Engineer: The target is MIP18 family-like domain-containing protein.

Target sequence: MKSRCQGRLKAGGNIKKSKATREKLLKALKNVPDPELGISIVDLGLVYDVKINQQGQVEVLMTLTTMGCPLFDLIRDPVEATLMKIKGVKNVTVNLTFEPPWSVERMTEEAKVKLGFF

Starting minibinder: SKEKMLKMIDIKMEKVEDYVDENIEKLKEEPGNEELYDKVISKLTIQKEIIIEKAEKTDDEEIKEKLIKLADKKEEHIDRVEDIYEELVEANN

Co-folded model of the target and the binder:
């Protein structure tokens, strides 16, 4: 027999949790705190969009609670570091926008509780 | 209950001054600590905005009025912290 038997059958592809998806990226970003408030940037509603392409390039679109951005580098670096740990991520670009402006309505109820409100 | 909510608002009204006074003392110990200043202002500002949102969504006029007064108190303290910080920076530069 031959040769080379080659069970080349891959049973429908193993789509494992090892590959980066939008859902995995958002879950990881939930662990990145805002440096002034100590609350997740996701729970504060600061992350407007996150995308990944087939080449493993990630784009994050986010905002800040105030305009005037001396703190953006303090958020960008942990965002990049956190997402780069996910398998399949090759690079991360974090883009800052204020359109639409952030508002408190974007916060989760969990975030509002953590800030000590009703 | 309405009674518990009104009491909670009164407690928070009293505690905002304590929070502000404590952090002003820390700013006096480290004049020009912009990180602490920004943290205090950001926290008070966002708390005020959350309270205003709750007041807008509240149907009970007595609770709404107290929430508005609490938001006004936080605004007064924001102004106070800003004024004191400016004085501390000028005095130490």
């Amino acid at each position: 027999m031959k040769s080379r038997c080659q069970g080349r059958l891959k049973a429908g592809g193993n789509i494992k949790k090892s590959k980066a998806t939008r859902e995995k990226l958002l879950k990881a970003l939930k662990n990145v705190p805002d440096p002034e408030l100590g609350i997740s940037i996701v729970d504060l509603g600061l992350v407007y969009d996150v995308k990944i392409n087939q080449q493993g390039q990630v784009e994050v679109l986010m905002t800040l609670t105030t305009m005037g951005c001396p703190l953006f580098d303090l958020i960008r670096d942990p965002v990049e570091a956190t997402l780069m740990k996910i398998k399949g991520v090759k690079n991360v670009t974090v883009n800052l926008t204020f359109e639409p402006p952030w508002s408190v309505e974007r916060m989760t109820e969990e975030a509002k509780v953590k800030l000590g409100f009703f | 209950s309405k009674e518990k909510m009104l009491k909670m608002i009164d407690i928070k009204m009293e505690k905002v001054e304590d929070y502000v006074d404590e952090n002003i003392e820390k700013l006096k110990e480290e004049p020009g600590n912009e990180e602490l200043y920004d943290k205090v202002i950001s926290k008070l500002t966002i708390q005020k905005e959350i309270i205003i949102e709750k007041a807008e969504k509240t149907d009970d006029e007595e609770i709404k009025e107290k929430l508005i007064k609490l938001a006004d108190k936080k605004e007064e303290h924001i102004d106070r912290v800003e004024d004191i910080y400016e004085e501390l920076v000028e005095a130490n530069n």

All structures and changes in binding discussed here are computed, not measured.

What happens with Asp38Glu, Lys43Arg and Ile46Val, in the binder's second helix?

Analyst: Predicted binding is stronger, and this becomes the baseline. Glu38 reaches target Pro70, though it keeps aspartate's like-charge clash with target Glu36. Arg43 settles against target Leu115, which lysine only grazed. Val46 keeps isoleucine's contacts with target Thr65 and Trp102 and adds Leu37, Met107 and Leu115. The smaller side chain may seat the helix more closely, but the edits share the credit.

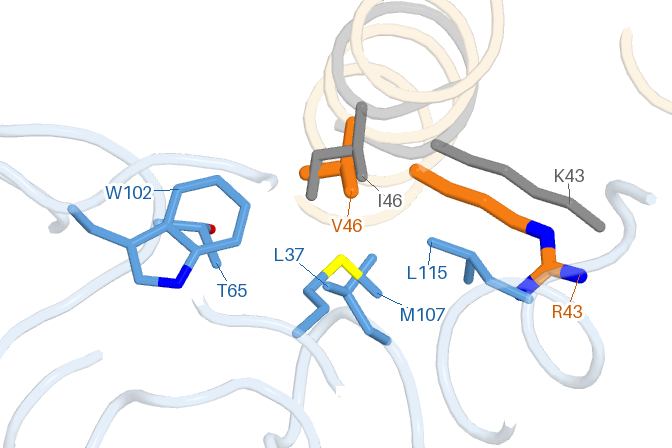
Ile46Val and Lys43Arg beside target Leu37, Thr65, Trp102, Met107 and Leu115, with old side chains gray, new ones orange and target residues blue. These views use one predicted model apiece and draw its polar contacts as dashes; a bond that most other predictions lack is treated as absent in the text.

Engineer: How about Glu49Ala with Ile50Lys, along the same helix?

Analyst: The pair is far inferior by the score, so the baseline stays. Glu49 only brushed target Trp102 and Val104, whereas Ile50 nestled among target Val104, Met107, Lys112 and Leu115. The variant has no reliable placement. Burying a charge in that largely nonpolar patch is the likelier cause, though neither edit is isolated.

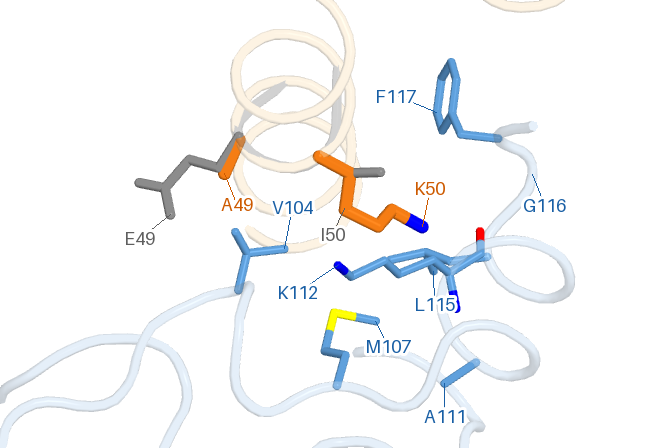
Ile50Lys and Glu49Ala overlaid on the earlier pose, near target Val104, Met107, Lys112 and Leu115.

Engineer: And Ile50Arg alone?

Analyst: It is predicted to be very harmful and is dropped. Isoleucine's packing again gives way to an uncertain pose, this time from a single edit. A long, positive side chain presumably fits poorly between nonpolar groups and next to target Lys112.

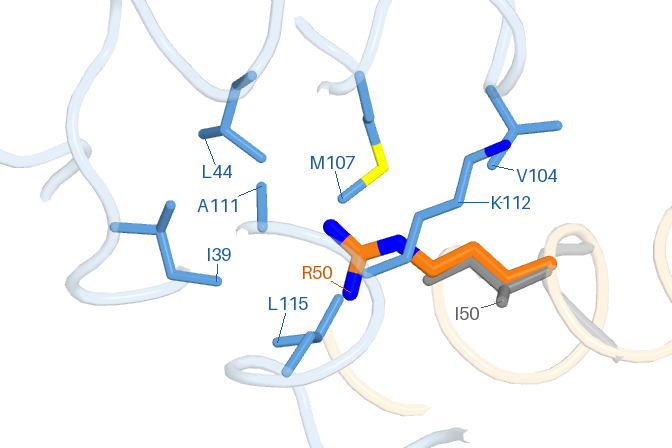
Ile50Arg overlaid on the earlier pose, near target Val104, Met107, Lys112 and Leu115.

Engineer: What does Lys39Tyr do, earlier in that helix?

Analyst: The predicted effect is strongly negative, and Lys39 stays. Lysine lay against target Glu36, and with tyrosine the model cannot settle on a binding position. A flexible, positive chain probably suits this acidic loop better than a bulky neutral ring.

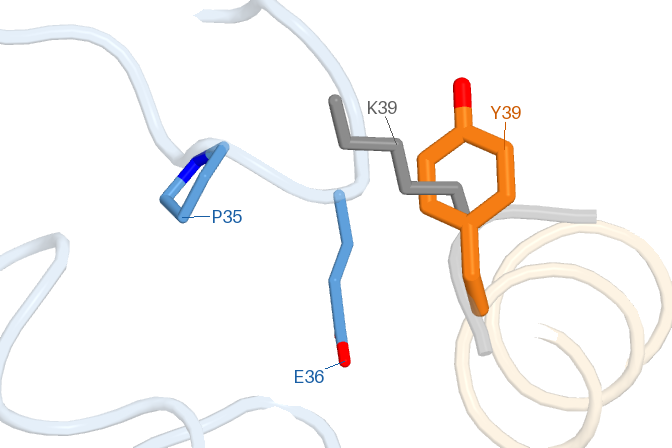
Lys39Tyr beside target Pro35 and Glu36.

Engineer: What about Glu38Gln with Leu67His, in the third helix?

Analyst: Predicted binding is about the same, so neither is adopted. Gln38 removes the repulsion with target Glu36 but loses Pro70, and His67 gives up leucine's contact with target Phe118. Elsewhere, binder Tyr19 meets Phe118 and Arg43 hydrogen-bonds to target Leu37's backbone, while packing on target Phe117 thins. Gains and losses may cancel.

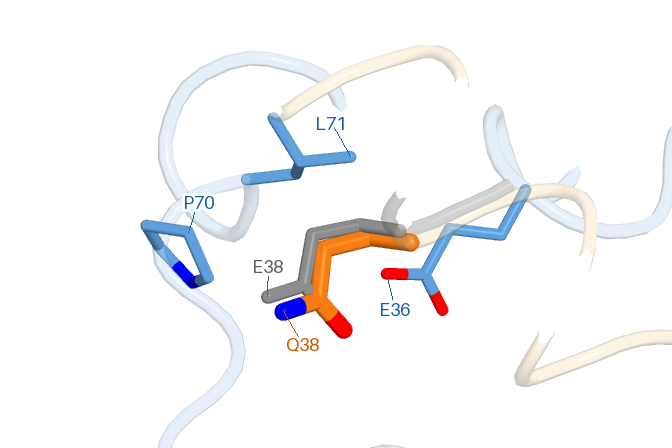
Glu38Gln beside target Glu36, Pro70 and Leu71.

Engineer: What comes of Lys28Glu, Ile51Ser and Lys74Tyr, one in each helix?

Analyst: This variant is much less likely to bind, by the model, and is set aside. Lys28 had no stable contact, while Ile51 and Lys74 both leaned on target Phe117. No dependable pose remains. Small, polar serine could leave that ring poorly covered, but this step cannot separate the edits.

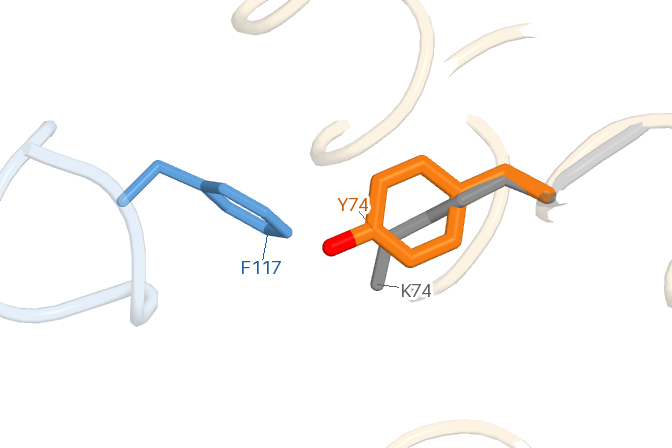
Lys74Tyr overlaid on the earlier pose, near target Phe117.

Engineer: And Met5Ile in the first helix, with Glu35Leu in the second?

Analyst: The result is superior by the score and becomes the baseline. Ile5 touches target Phe118 as methionine did. Glu35 had no lasting partner, but Leu35 rests on target Pro70 and Leu74, plausibly covering a nonpolar patch. Binder Glu38 escapes target Glu36 and meets Gly68 and Leu71, while binder Tyr19 hydrogen-bonds to Glu36 in place of Ser42. Leucine looks like the main contributor, though it is not tested alone.

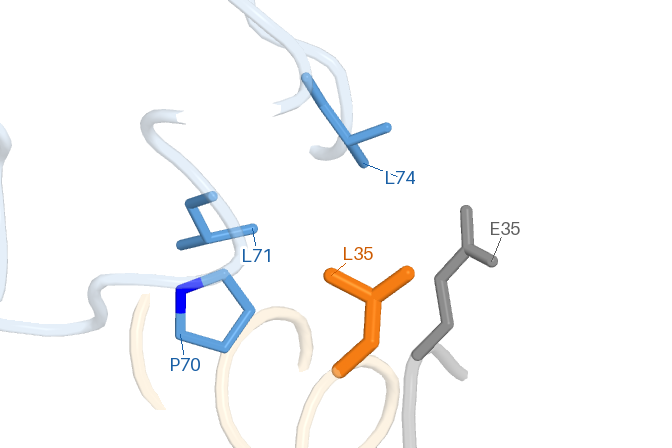
Glu35Leu beside target Pro70, Leu71 and Leu74.

Engineer: How do Glu38Lys, Arg43Glu and Lys54Met fare, all in the second helix?

Analyst: Predicted binding is far weaker, and the baseline holds. Glu38 lay against target Gly68 and Leu71, and Lys54 against target Phe118. Arg43 packed along target Glu36 and Leu37, forming a salt bridge and a backbone hydrogen bond with Glu36. The variant's pose is unreliable. Turning that salt bridge into a repulsion is a reasonable suspect, though the other edits may contribute.

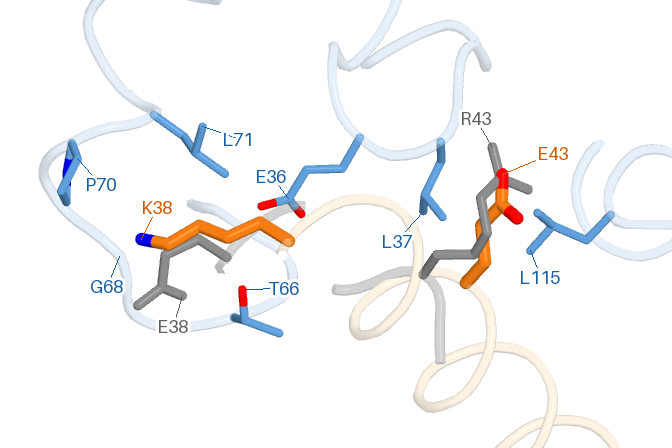
Arg43Glu and Glu38Lys near target Glu36, Leu37, Gly68 and Leu71.

Engineer: What about Lys12Leu in the first helix, with Lys39Met?

Analyst: Together they are predicted to be very harmful and are not kept. Leu12 still touches target Phe117 but cannot make lysine's hydrogen bond to the backbone of target Gly116. Met39 retains target Pro35 and Glu36 and loses Leu71. Both edits remove a positive, hydrogen-bonding tip, which nonpolar packing apparently cannot replace.

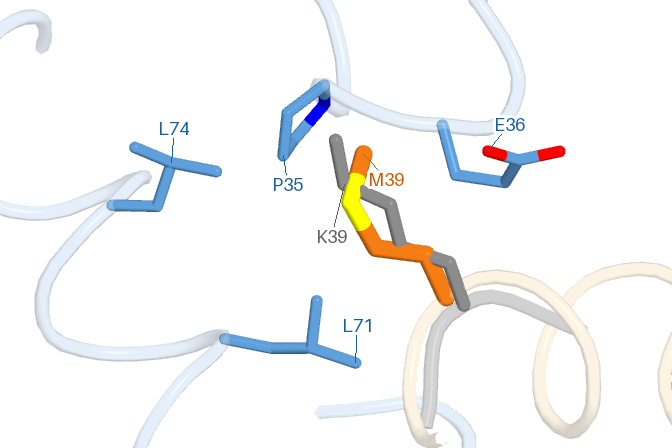
Lys39Met near target Pro35, Glu36, Leu71 and Leu74.

Engineer: And Lys39Met by itself?

Analyst: The predicted effect is negative, though milder, and the edit is dropped. Methionine again keeps target Pro35 and Glu36 without Leu71, and binder Lys12 slips off target Phe117. Since tyrosine also does poorly here, positive charge near Glu36 probably matters. The larger loss in the previous step suggests Lys12Leu adds its own cost.

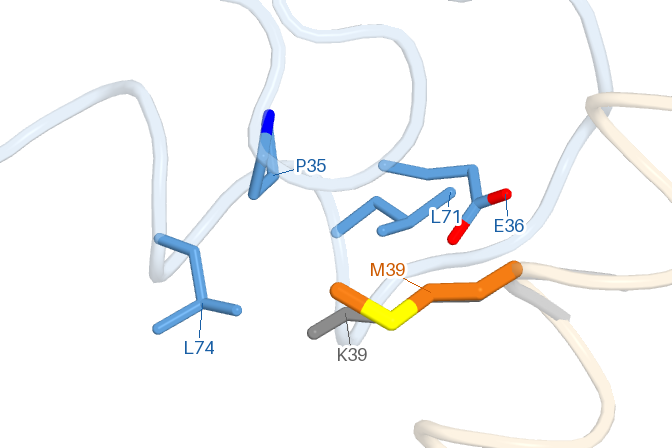
Lys39Met alone, near target Pro35, Glu36, Leu71 and Leu74.

Engineer: What does Ile50Val do?

Analyst: It is predicted to be harmless but no real gain, so Ile50 stays. Valine keeps target Met107, Lys112 and Leu115 and adds Val104. Binder Gln47 gains packing on target Leu115, while Lys39 loses target Leu71. Set against lysine and arginine, this suggests the site needs a compact nonpolar group, with some latitude in size.

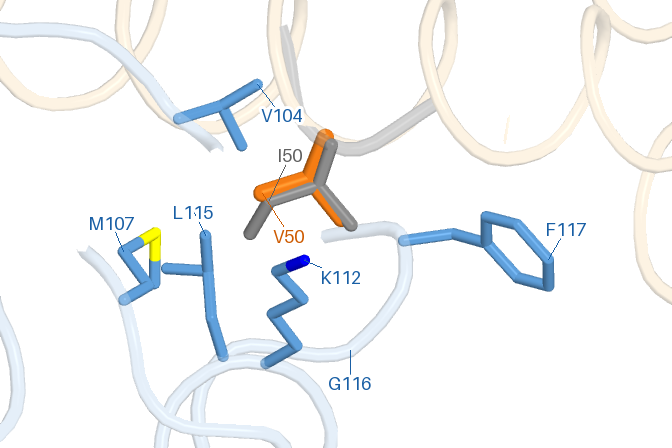
Ile50Val among target Val104, Met107, Lys112 and Leu115.

Engineer: And Lys74Tyr on its own?

Analyst: The design is more likely to bind, by the model, and is the new baseline. Neither lysine nor tyrosine now holds a contact with the target. Binder Glu38 gains target Pro70 and Lys39 loses target Leu71, which hardly explains the result. The earlier loss involving this edit may therefore stem from Lys28Glu or Ile51Ser, although the baseline differed.

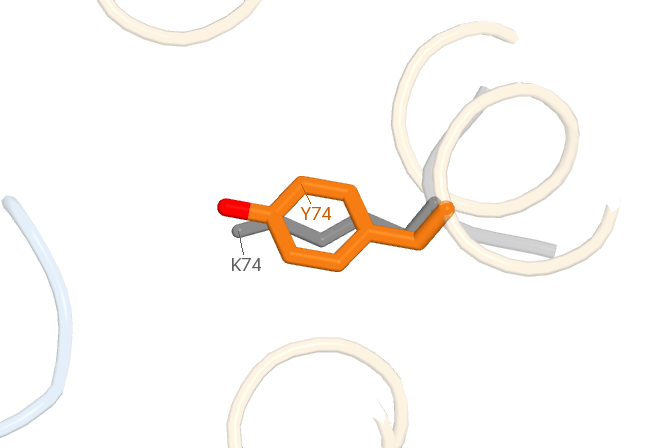
Lys74Tyr, with no target residue close enough to draw.

Engineer: How about Arg43Met with Val46Tyr?

Analyst: By the score it is far inferior, and both are discarded. Arg43 was bonded to target Glu36, and Val46 was enclosed by target Leu37, Thr65, Trp102 and Met107. The model finds no convincing arrangement for the variant. Methionine cannot form the salt bridge and tyrosine is probably too large for valine's space, so either could be responsible.

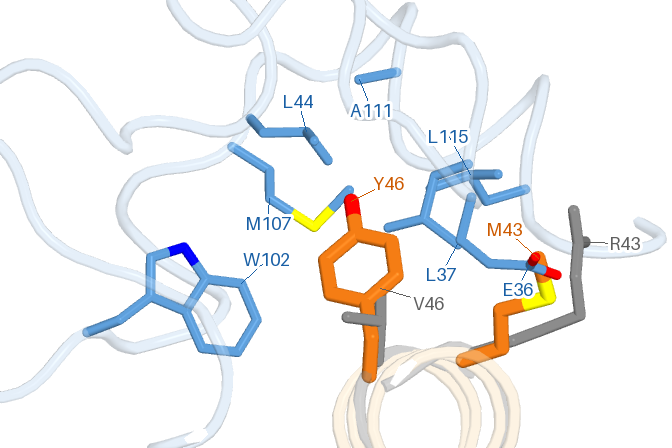
Val46Tyr and Arg43Met overlaid on the earlier pose, near target Glu36, Leu37, Trp102 and Met107.

Engineer: What happens with Leu35Met?

Analyst: Predicted binding is weaker, so Leu35 remains. Methionine touches the same target Pro70 and Leu74, while binder Lys39 loses target Pro35 and Lys54 gains target Phe117. These contacts give no clear reason, but branched leucine may fit more snugly than a flexible chain.

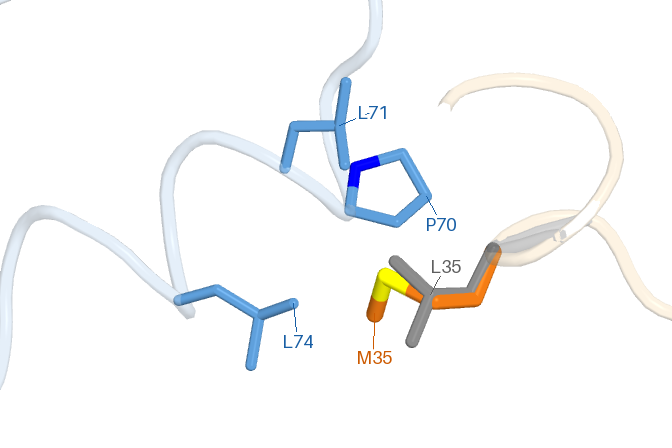
Leu35Met beside target Pro70, Leu71 and Leu74.

Engineer: And Lys4Glu in the first helix, with Ile51Tyr?

Analyst: The predicted effect is positive, and both enter the baseline. Position 4 stays clear of the target. Ile51 had no persistent contact by this stage, whereas Tyr51 lies against target Gly116 and Phe118 and hydrogen-bonds to the Gly116 backbone. Binder Glu38 loses target Pro70. Tyrosine's reach and hydroxyl probably explain the gain, though Glu4 could help indirectly.

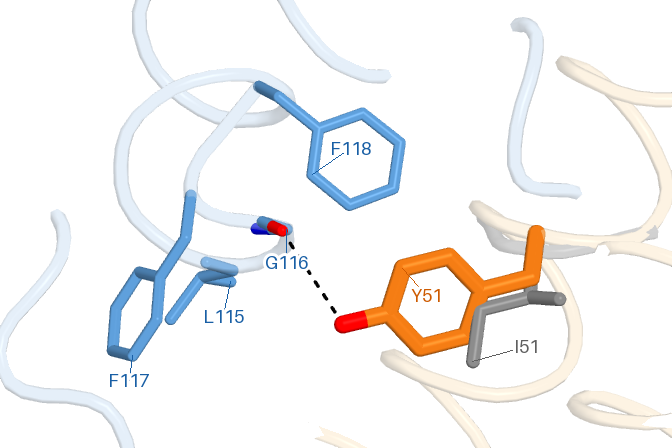
Ile51Tyr beside target Leu115, Gly116, Phe117 and Phe118.

Engineer: What about Asp10Glu in the first helix, with Gln47Phe in the second?

Analyst: This pair is less likely to bind, by the model, and is left out. Neither acid at position 10 engages the target. Phe47 packs against target Leu37 and Leu115 but forfeits glutamine's hydrogen bond to the Leu115 backbone. Binder Tyr51 also loses its bond to target Gly116, Ile41 leaves target Thr66, and Ile50 leaves target Lys112. The ring seems to disrupt more than it adds, though it is not isolated.

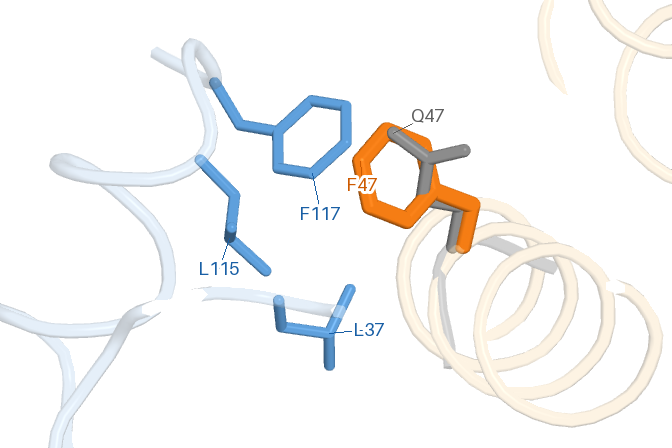
Gln47Phe beside target Leu37, Leu115 and Phe117.

Engineer: And Lys15Glu, in the first helix?

Analyst: The predicted effect is neutral, and the baseline is unchanged. Neither side chain stays in touch with the target, which probably explains why reversing the charge matters little.

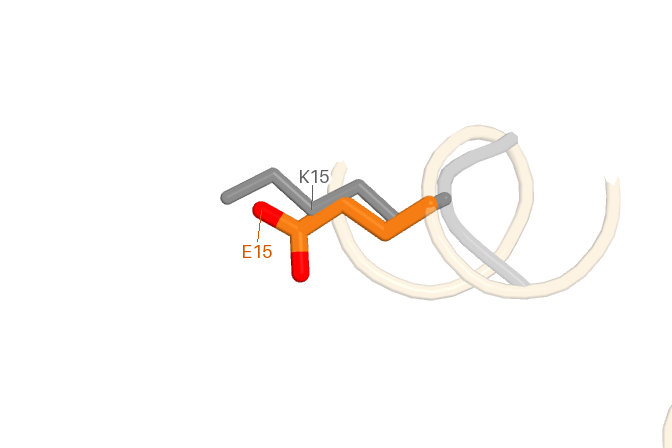
Lys15Glu, with no target residue near enough to show.

Engineer: Which design comes out best overall?

Analyst: The one carrying Lys4Glu, Met5Ile, Glu35Leu, Asp38Glu, Lys43Arg, Ile46Val, Ile51Tyr and Lys74Tyr. Its predicted binding is far stronger than the starting design's, and its modelled interface is confident.

Final sequence: SKEEILKMIDIKMEKVEDYVDENIEKLKEEPGNELLYEKVISRLTVQKEIYIEKAEKTDDEEIKEKLIKLADKYEEHIDRVEDIYEELVEANN

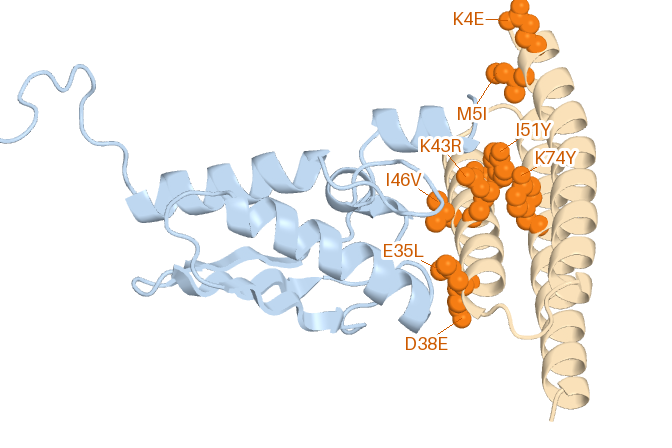
The whole final complex, with the target pale blue, the binder pale orange and side chains that differ from the start as orange spheres.

Engineer: So what does this target want from a binder?

Analyst: The predictions favor an interface carried by the binder's second helix, with compact nonpolar side chains at key points: leucine at 35 on target Pro70 and Leu74, valine at 46 against target Leu37, Thr65, Trp102 and Met107, and isoleucine or valine at 50 beside target Met107 and Leu115. Around target Glu36, they favor the positive charges of binder Lys39 and Arg43.

At the target's tail, from Leu115 to Phe118, they favor hydrogen-bond donors that reach the backbone, such as binder Gln47, Tyr51 and Lys54, with Met8, Ile9, Lys12 and Leu67 covering the target's phenylalanines. Tyr74 is also favored, for reasons the contacts leave open.

The clearest things to avoid, by the model, are a positive charge at binder position 50, swapping Lys39 for a neutral residue, and methionine at 35. Combined edits also argue, less directly, against bulky rings at 46 or 47 and against giving up Lys12 or Arg43.